# Minibinder design against glycine cleavage system H protein

Target sequence: MSIKFSEDHEWVEPKGDDMVVIGITDFAQEQLGDLVYVELPEAGDECSRGENISVIESVKAASDLVAPVSGTIVEVNGRLEDEPELVTEDSMGEGWFIKVKLSSPEELDDLMDESAYKNFIEE

Starting binder sequence: SRRRRRRRRRRRRERKIRRVRRKIRKYEAELRRLEASGEDNEREIRYVRRIIEILEVVLARYEAQ

Predicted starting complex, target first:
């Protein structure tokens, strides 16, 4: 299954077994500028689609990671707390935020594919 | 239980506070080095002060919870 995108500029990469990896897109990262601090949830926390689950502080602004799907957070990228620049350098790879075990896999169908997302951000 | 959940939330908050304070100390040390260098570092000093300000807002938010 291909990578999906939210209107809040999160990417969602399915990994099988109802597991997904979530982070912010290059578009979101570019809008934020230099990152100062990332607050992550903890493994075992639940999230519901639309819930603010992480806070990103940049020199320009504060922003939230908004849960694009519902489930249980099974892993967080602890490196981001000390090395927020990983998001700037590799937002869609090493800059990932959380891994989620989906409780409602059908929610993926409501997200944009890459072509729709590119049209959404007016590249 | 309610008491166990409250204790867990308090411990999470305390960990976040310690982490943010550690970051502030790191940047305060960097600021002192820039100020002591004798070089014209005004842009770098303003940038580091801005980072410290942001982290202090984060810290205050955690302490108010």

All structures and changes in binding described here came from computation, not measurement.

## Variant 1: R6E+K23L

In the binder's first helix, Arg6 had no stable contact, while Lys23 lay against target Tyr37 and hydrogen-bonded to the backbone of target Glu81. The pair was predicted to weaken binding sharply, and no reliable complex emerged. Leucine's side chain cannot make that hydrogen bond, and both mutations reduced the positive charge facing an acidic target, but their effects could not be separated.

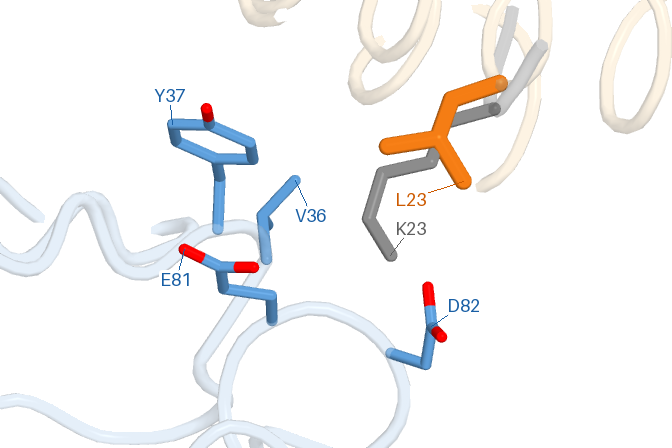
K23L overlaid on the earlier pose near target Val36, Tyr37, Glu81 and Asp82, with the old side chain gray, the new one orange and target residues blue. In every panel, a dashed line is a polar contact in that particular model; only those that persist from model to model count as bonds in the text.

## Variant 2: R19H+V20W

Binder Arg19 formed salt bridges with the target's Glu81 and Asp82, and neighboring Val20 rested on the target's Tyr37. Replacing both was expected to hurt badly, leaving the binder's placement uncertain. Histidine is shorter than arginine and mostly uncharged, and tryptophan may have been too large for the space that valine filled.

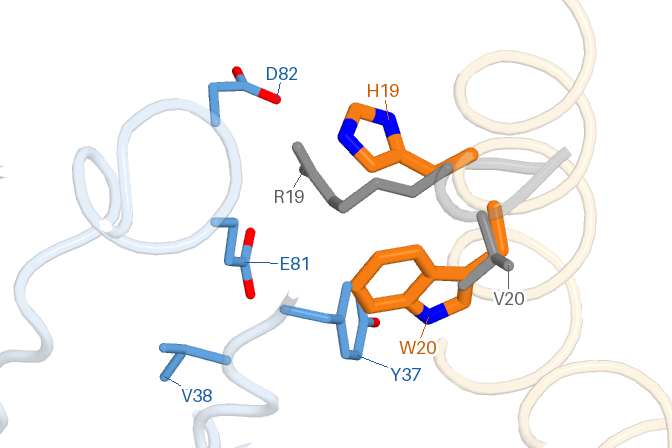
R19H+V20W overlaid on the earlier pose, with target Tyr37, Val38, Glu81 and Asp82.

## Variant 3: R15L+I51E

Arg15 in the binder's first helix paired with target Glu42, and Ile51 in its second helix packed against target Val36. These mutations were predicted to be strongly deleterious, with no dependable docking. Either could have been responsible, since one removed a salt bridge and the other put a charge against a hydrophobic side chain.

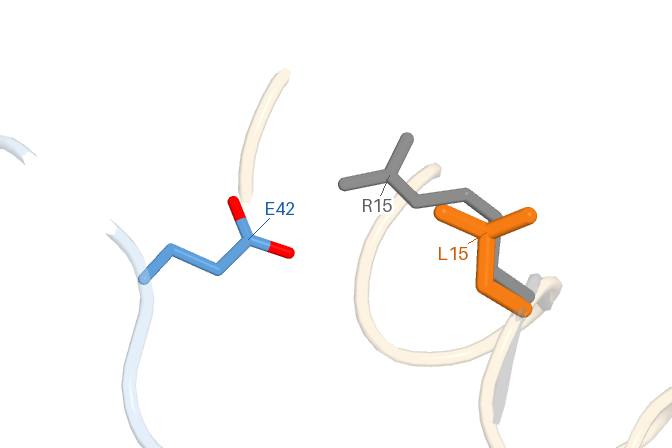
R15L overlaid on the earlier pose beside target Glu42.

## Variant 4: V20W+R50M

Binder Val20 sat on target Tyr37, whereas binder Arg50 only grazed target Val59. A large loss of binding was predicted, and the complex could not be modelled with confidence. Both variants containing Trp20 had now behaved this way, suggesting crowding near the tyrosine, although neither tested it alone.

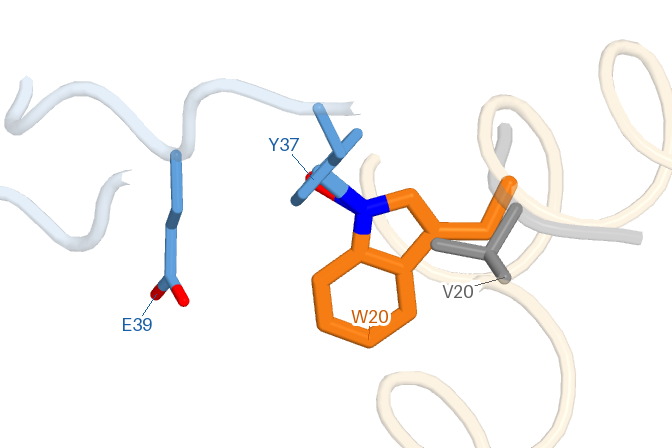
V20W with target Tyr37 and Glu39.

## Variant 5: K23E+R50K

This variant changed binder Lys23, which contacted the target's Tyr37 and Glu81 backbone, along with the peripheral Arg50. It was predicted to weaken binding. Binder Lys50 still only brushed target Val59, but Glu23 brought a negative charge close to target Asp82. That repulsion was the likelier cause, and new contacts from binder Arg19 to target Tyr37 and Val38 evidently did not compensate.

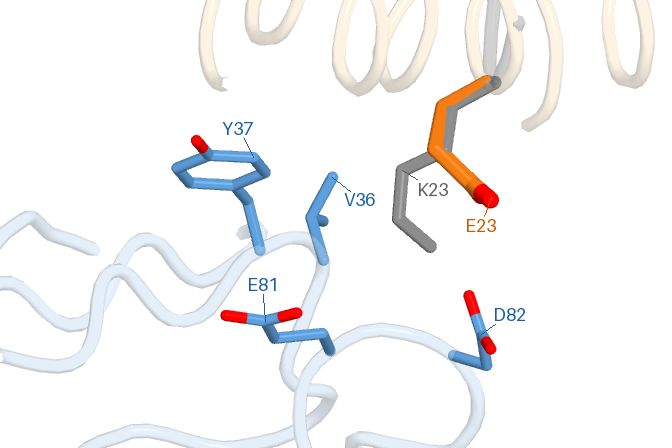
K23E with target Val36, Tyr37, Glu81 and Asp82.

## Variant 6: R2L+K23L+I54V

The binder's Arg2 had no lasting contact, its Lys23 touched target Tyr37 and Glu81, and its Ile54 packed on target Val36. Together the mutations were expected to hurt considerably, and no trustworthy pose was found. Shortening isoleucine to valine may have loosened the second helix's grip just as the first lost a hydrogen bond. The starting design remained the current lead.

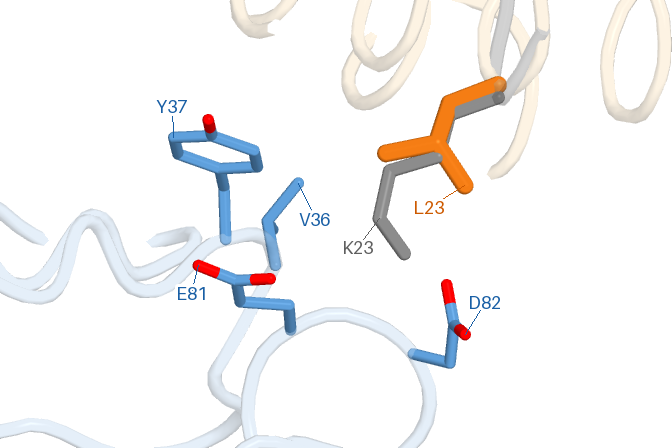
K23L overlaid on the earlier pose, with target Val36, Tyr37, Glu81 and Asp82.

## Variant 7: R2L+R19Q

Here the change at the binder's noncontacting Arg2 accompanied one at Arg19, the salt-bridge partner of target Glu81 and Asp82. The combination was predicted to strengthen binding and became the current lead.

Binder Gln19 packed against target Glu81 and hydrogen-bonded to it, while Leu2 stayed clear of the target and binder Leu55 lost its packing on target Tyr37. A neutral amide apparently suited this spot, but the contacts did not explain why giving up salt bridges should help, and Leu2 may have contributed.

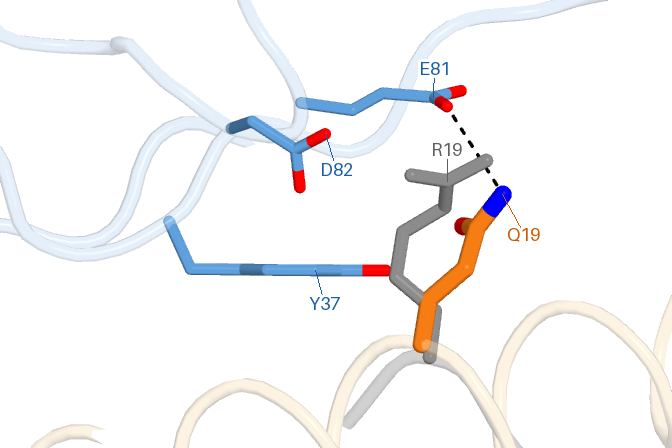
R19Q with target Tyr37, Glu81 and Asp82.

## Variant 8: R6E+K16R

Binder Arg6 made no steady contact, and binder Lys16 packed against target Glu39 and formed a salt bridge with it. This pair was predicted to be beneficial, and both mutations were carried forward.

Binder Arg16 kept the lysine's interactions and added a hydrogen bond to the backbone of target Leu40. Arginine's broad guanidinium group can serve a carboxylate and a backbone carbonyl at once, which plausibly explained the gain. Binder Glu6 made no contact, though an indirect effect remained possible.

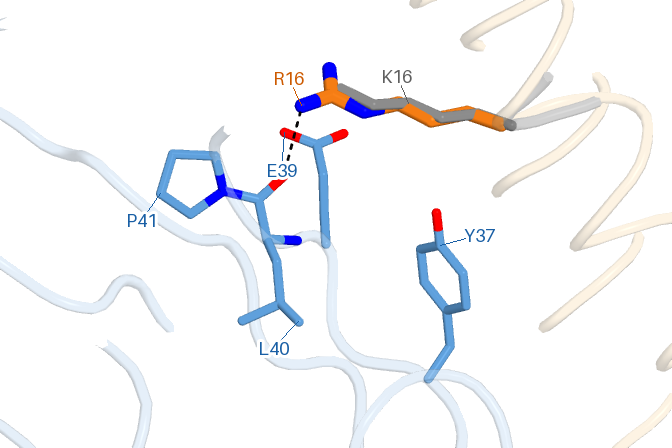
K16R with target Tyr37, Glu39, Leu40 and Pro41.

## Variant 9: K23W+Y62H

Both replaced binder residues touched target Tyr37. Lys23 also reached the target's Glu81 backbone, and Tyr62 packed on and hydrogen-bonded to both Tyr37 and Glu39 of the target. Binding was predicted to weaken greatly.

Binder Trp23 lay on target Glu81, Asp82 and Pro84 instead of the tyrosine, and His62 kept only a hydrogen bond to target Tyr37. Binder Arg12 changed partners, and Arg15 lost its salt bridges. Reduced coverage of the tyrosine and a disturbed charge network probably both mattered.

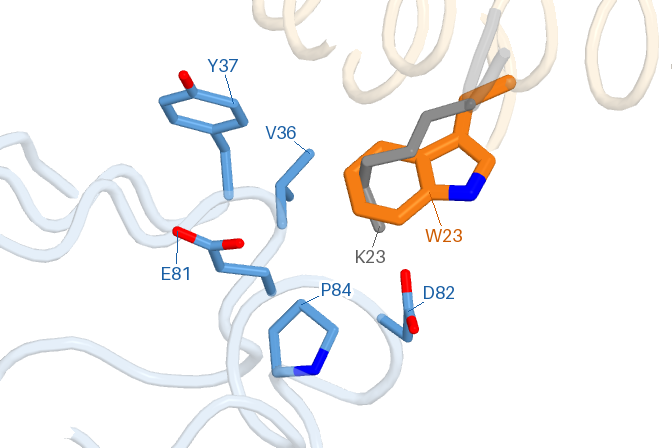
K23W with target Val36, Tyr37, Glu81, Asp82 and Pro84.

## Variant 10: R9E+K23L+I54V

In the current lead, Arg9 had no stable contact, Lys23 met target Tyr37 and Glu81, and Ile54 packed on target Val36 and Val59. The triple mutation was predicted to be highly deleterious.

Binder Leu23 ended up against target Asp34 and Val36, suggesting that the binder had shifted. Its Val54 and Glu9 made no steady contact, and its Tyr62 stopped packing on target Glu39. The smaller residue at position 54 may have cost the binder an anchor.

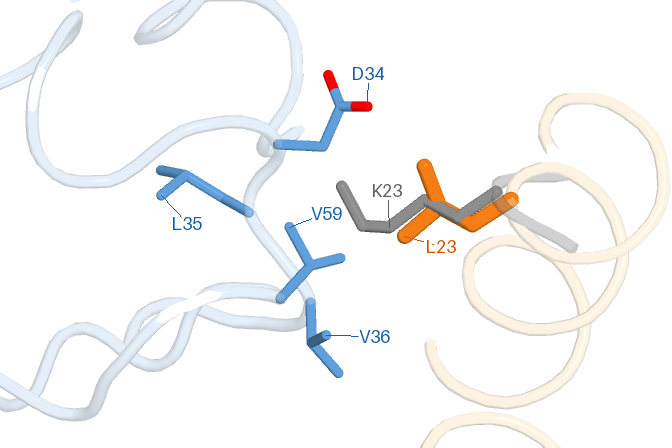
K23L, with the earlier binder overlaid on the new pose, near target Asp34, Leu35, Val36 and Val59.

## Variant 11: R15L+K23R

Binder Arg15 bridged the target's Glu42 and Glu81, while binder Lys23 contacted the target's Tyr37 and Glu81 backbone. Changing them was expected to hurt. Leu15 had no stable partner, and Arg23 moved to the backbone of target Val36 and to target Pro84. Binder Tyr47 also lost its packing on target Val59. The missing salt bridges offered the simplest explanation, consistent with variant 3.

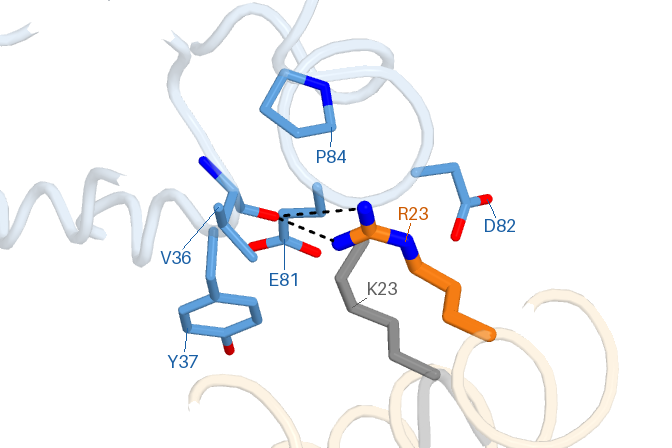
K23R with target Val36, Tyr37, Glu81, Asp82 and Pro84.

## Variant 12: R12E+R16M

The binder's Arg12 paired with target Glu42 and Asp45, and its Arg16 held target Glu39 and the Leu40 backbone. The prediction was for much weaker binding. Glu12 placed a like charge beside target Glu42, Met16 only skimmed the surface, and binder Arg15 also lost its bridge to that glutamate. This acidic stretch appeared to need positively charged partners.

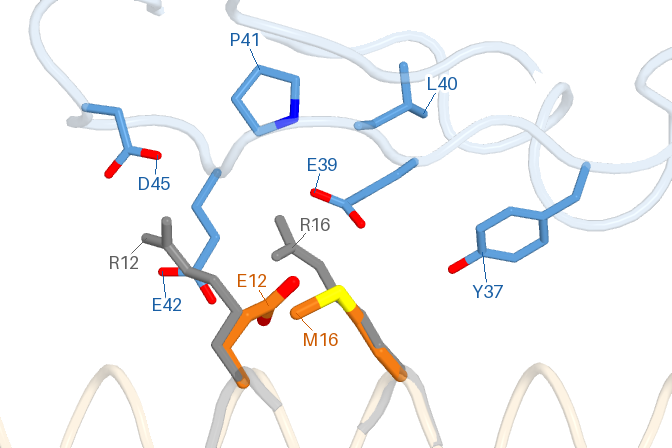
R12E+R16M with target Tyr37, Glu39, Leu40, Pro41, Glu42 and Asp45.

## Variant 13: E14M+K23L+Y27W

Neither Glu14 nor Tyr27 of the binder steadily touched the target, while Lys23 retained its contacts with target Tyr37 and Glu81. These mutations were expected to help, and the variant became the current lead.

Binder Leu23 packed on target Tyr37, Asp82 and Pro84, where the tyrosine and proline rings offered nonpolar surface. Binder Gln19 gained contacts with target Tyr37 and the Val38 backbone, and binder Arg11 paired with target Glu42, although binder Leu55 and Tyr62 lost some packing. Met14 and Trp27 made no stable contact.

K23L had appeared in three variants predicted to bind far more weakly, so its value seemed to depend on the accompanying mutations. Met14 or Trp27 might have helped indirectly, but neither was tested alone.

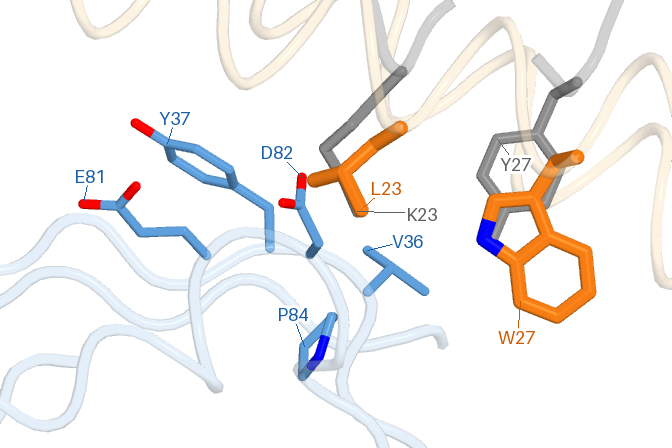
K23L+Y27W with target Val36, Tyr37, Glu81, Asp82 and Pro84.

## Variant 14: R16A+R22E+L23K

Binder Arg16 engaged target Glu39 and Leu40, Arg22 formed salt bridges with target Glu81 and Asp82, and Leu23 packed around target Tyr37 and Pro84. Mutating all three was predicted to weaken binding severely.

Lys23 recovered its earlier contacts, but Ala16 scarcely reached the target and Glu22 had no partner. Binder Gln19 and Lys26 also lost hydrogen bonds to the target's backbone. Since earlier leads had accommodated Lys23, removing the two arginines was probably the larger problem.

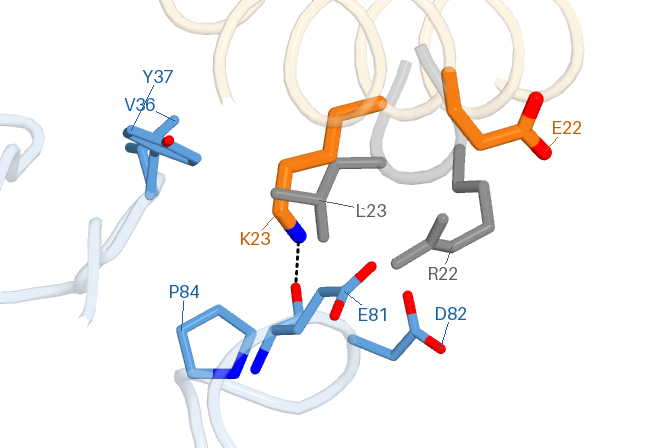
R22E+L23K with target Val36, Tyr37, Glu81, Asp82 and Pro84.

## Variant 15: L23Y+L55F

Aromatic residues replaced binder Leu23, which lay on target Tyr37, Asp82 and Pro84, and binder Leu55, which only lightly touched target Val36 and Tyr37. The result was predicted to be deleterious.

Tyr23 packed on target Tyr37 and hydrogen-bonded to target Glu81 and Asp82, and Phe55 packed on target Val36 and Tyr37. However, binder Gln19 lost its contacts with target Tyr37 and Val38, and binder Arg11 its salt bridge. The larger rings may have made their contacts at their neighbors' expense.

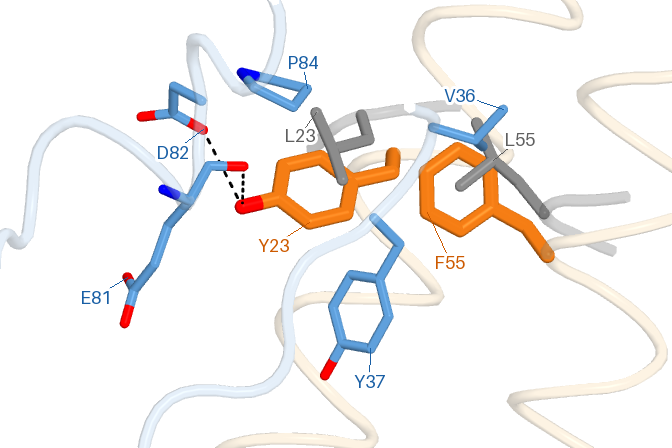
L23Y+L55F with target Val36, Tyr37, Glu81, Asp82 and Pro84.

## Variant 16: R16N+L55E

Binder Arg16 gripped target Glu39 and the Leu40 backbone, and Leu55 sat at the edge of target Val36 and Tyr37. This pair was expected to hurt substantially and gave no reliable bound arrangement. Asparagine lacks arginine's reach and charge, while glutamate was probably a poor fit beside a hydrophobic patch on an acidic protein.

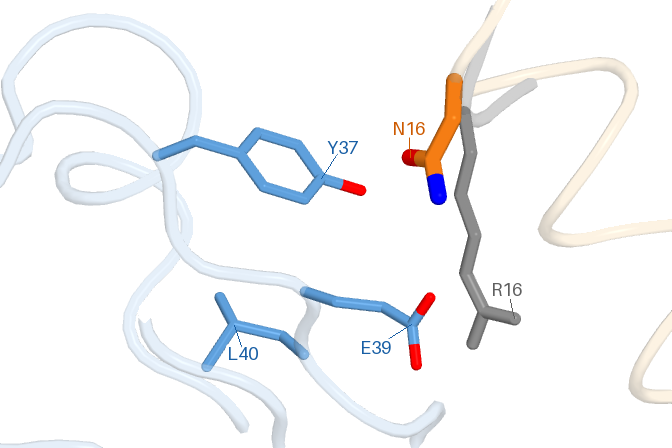
R16N overlaid on the earlier pose, with target Tyr37, Glu39 and Leu40.

## Variant 17: Q19I+R22N

The binder's Gln19 packed on target Tyr37 and Glu81 and hydrogen-bonded to the backbone of target Val38 and Glu81. Its Arg22 paired with target Glu81 and Asp82. Their replacement was predicted to be very deleterious, with the docking left unresolved. Isoleucine's side chain cannot hydrogen-bond and asparagine cannot form salt bridges, so the binder probably lost much of its hold on this region.

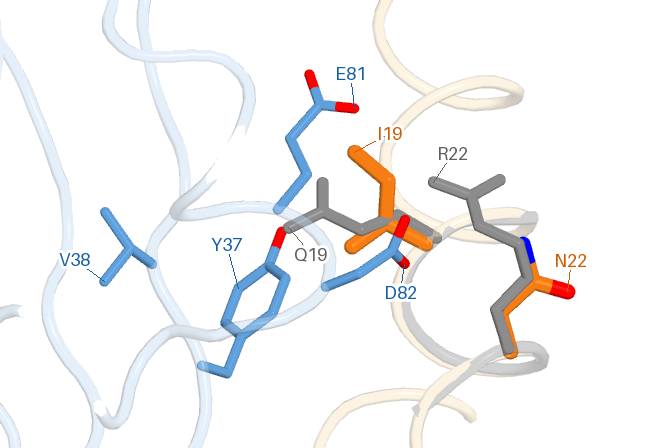
Q19I+R22N overlaid on the earlier pose, with target Tyr37, Val38, Glu81 and Asp82.

## Variant 18: R16L+R22Q+L55E

These mutations replaced binder Arg16, the partner of target Glu39, binder Arg22, the partner of target Glu81 and Asp82, and the lightly engaged Leu55. They were predicted to weaken binding markedly, and no convincing complex formed in the model. Losing two positive charges while adding a negative one likely worked against the acidic surface, though no single mutation could be blamed.

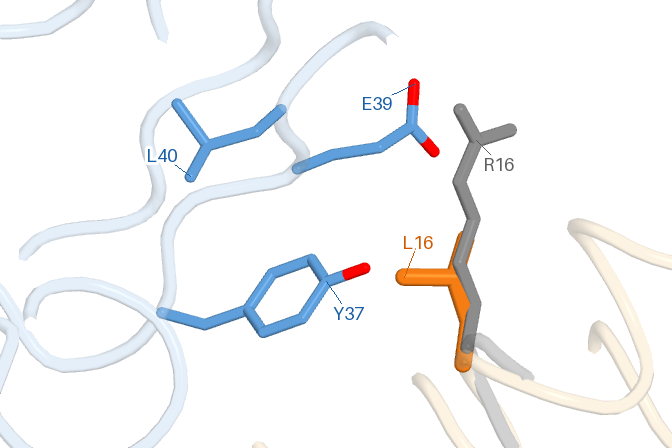
R16L overlaid on the earlier pose, with target Tyr37, Glu39 and Leu40.

## The resulting design

The best design was variant 13, which carried R2L+R6E+E14M+K16R+R19Q+K23L+Y27W relative to the start. It was predicted to bind far more strongly than the starting binder, with a confidently modelled interface.

Final sequence: SLRRRERRRRRRRMRRIRQVRRLIRKWEAELRRLEASGEDNEREIRYVRRIIEILEVVLARYEAQ

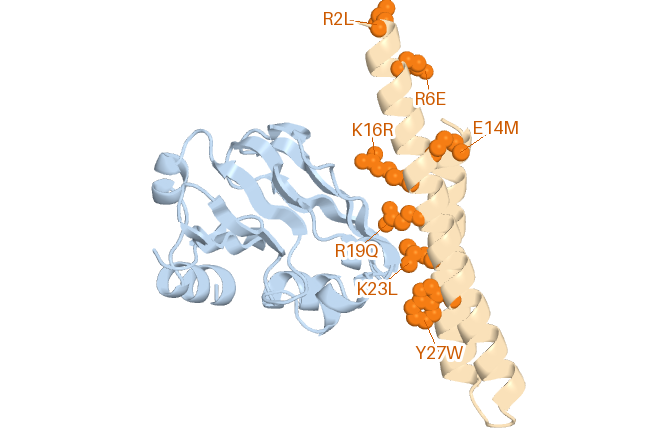
The whole final complex, with the target pale blue, the binder pale orange and side chains that differ from the start as orange spheres.

## What the predictions favored

The predictions favored a binder that covered the target's Val36 and Tyr37 and supplied positive charge to the acidic residues around them. On the first helix, arginines at 11, 12, 15, 16 and 22 paired with target Glu39, Glu42, Asp45, Glu81 and Asp82, and Lys26 reached target Glu85. Arginine at 16 and neutral glutamine at 19 also hydrogen-bonded to the target's backbone. Compact Val20 and, in the right context, Leu23 packed on target Tyr37.

On the second helix, Ile51, Ile54 and Val58 supplied hydrophobic packing over target Val36, Tyr37 and Val59. Binder Tyr47 and Tyr62 combined packing with hydrogen bonds, and Arg61 paired with target Glu57.

The predictions disfavored acidic residues at binder positions 12, 22, 23, 51 and 55, loss of Arg15 or Arg16, bulky aromatics at 20 or 23, and smaller side chains at 54 or 62. Every variant combined mutations, so these preferences were inferences, best supported where the same pattern recurred.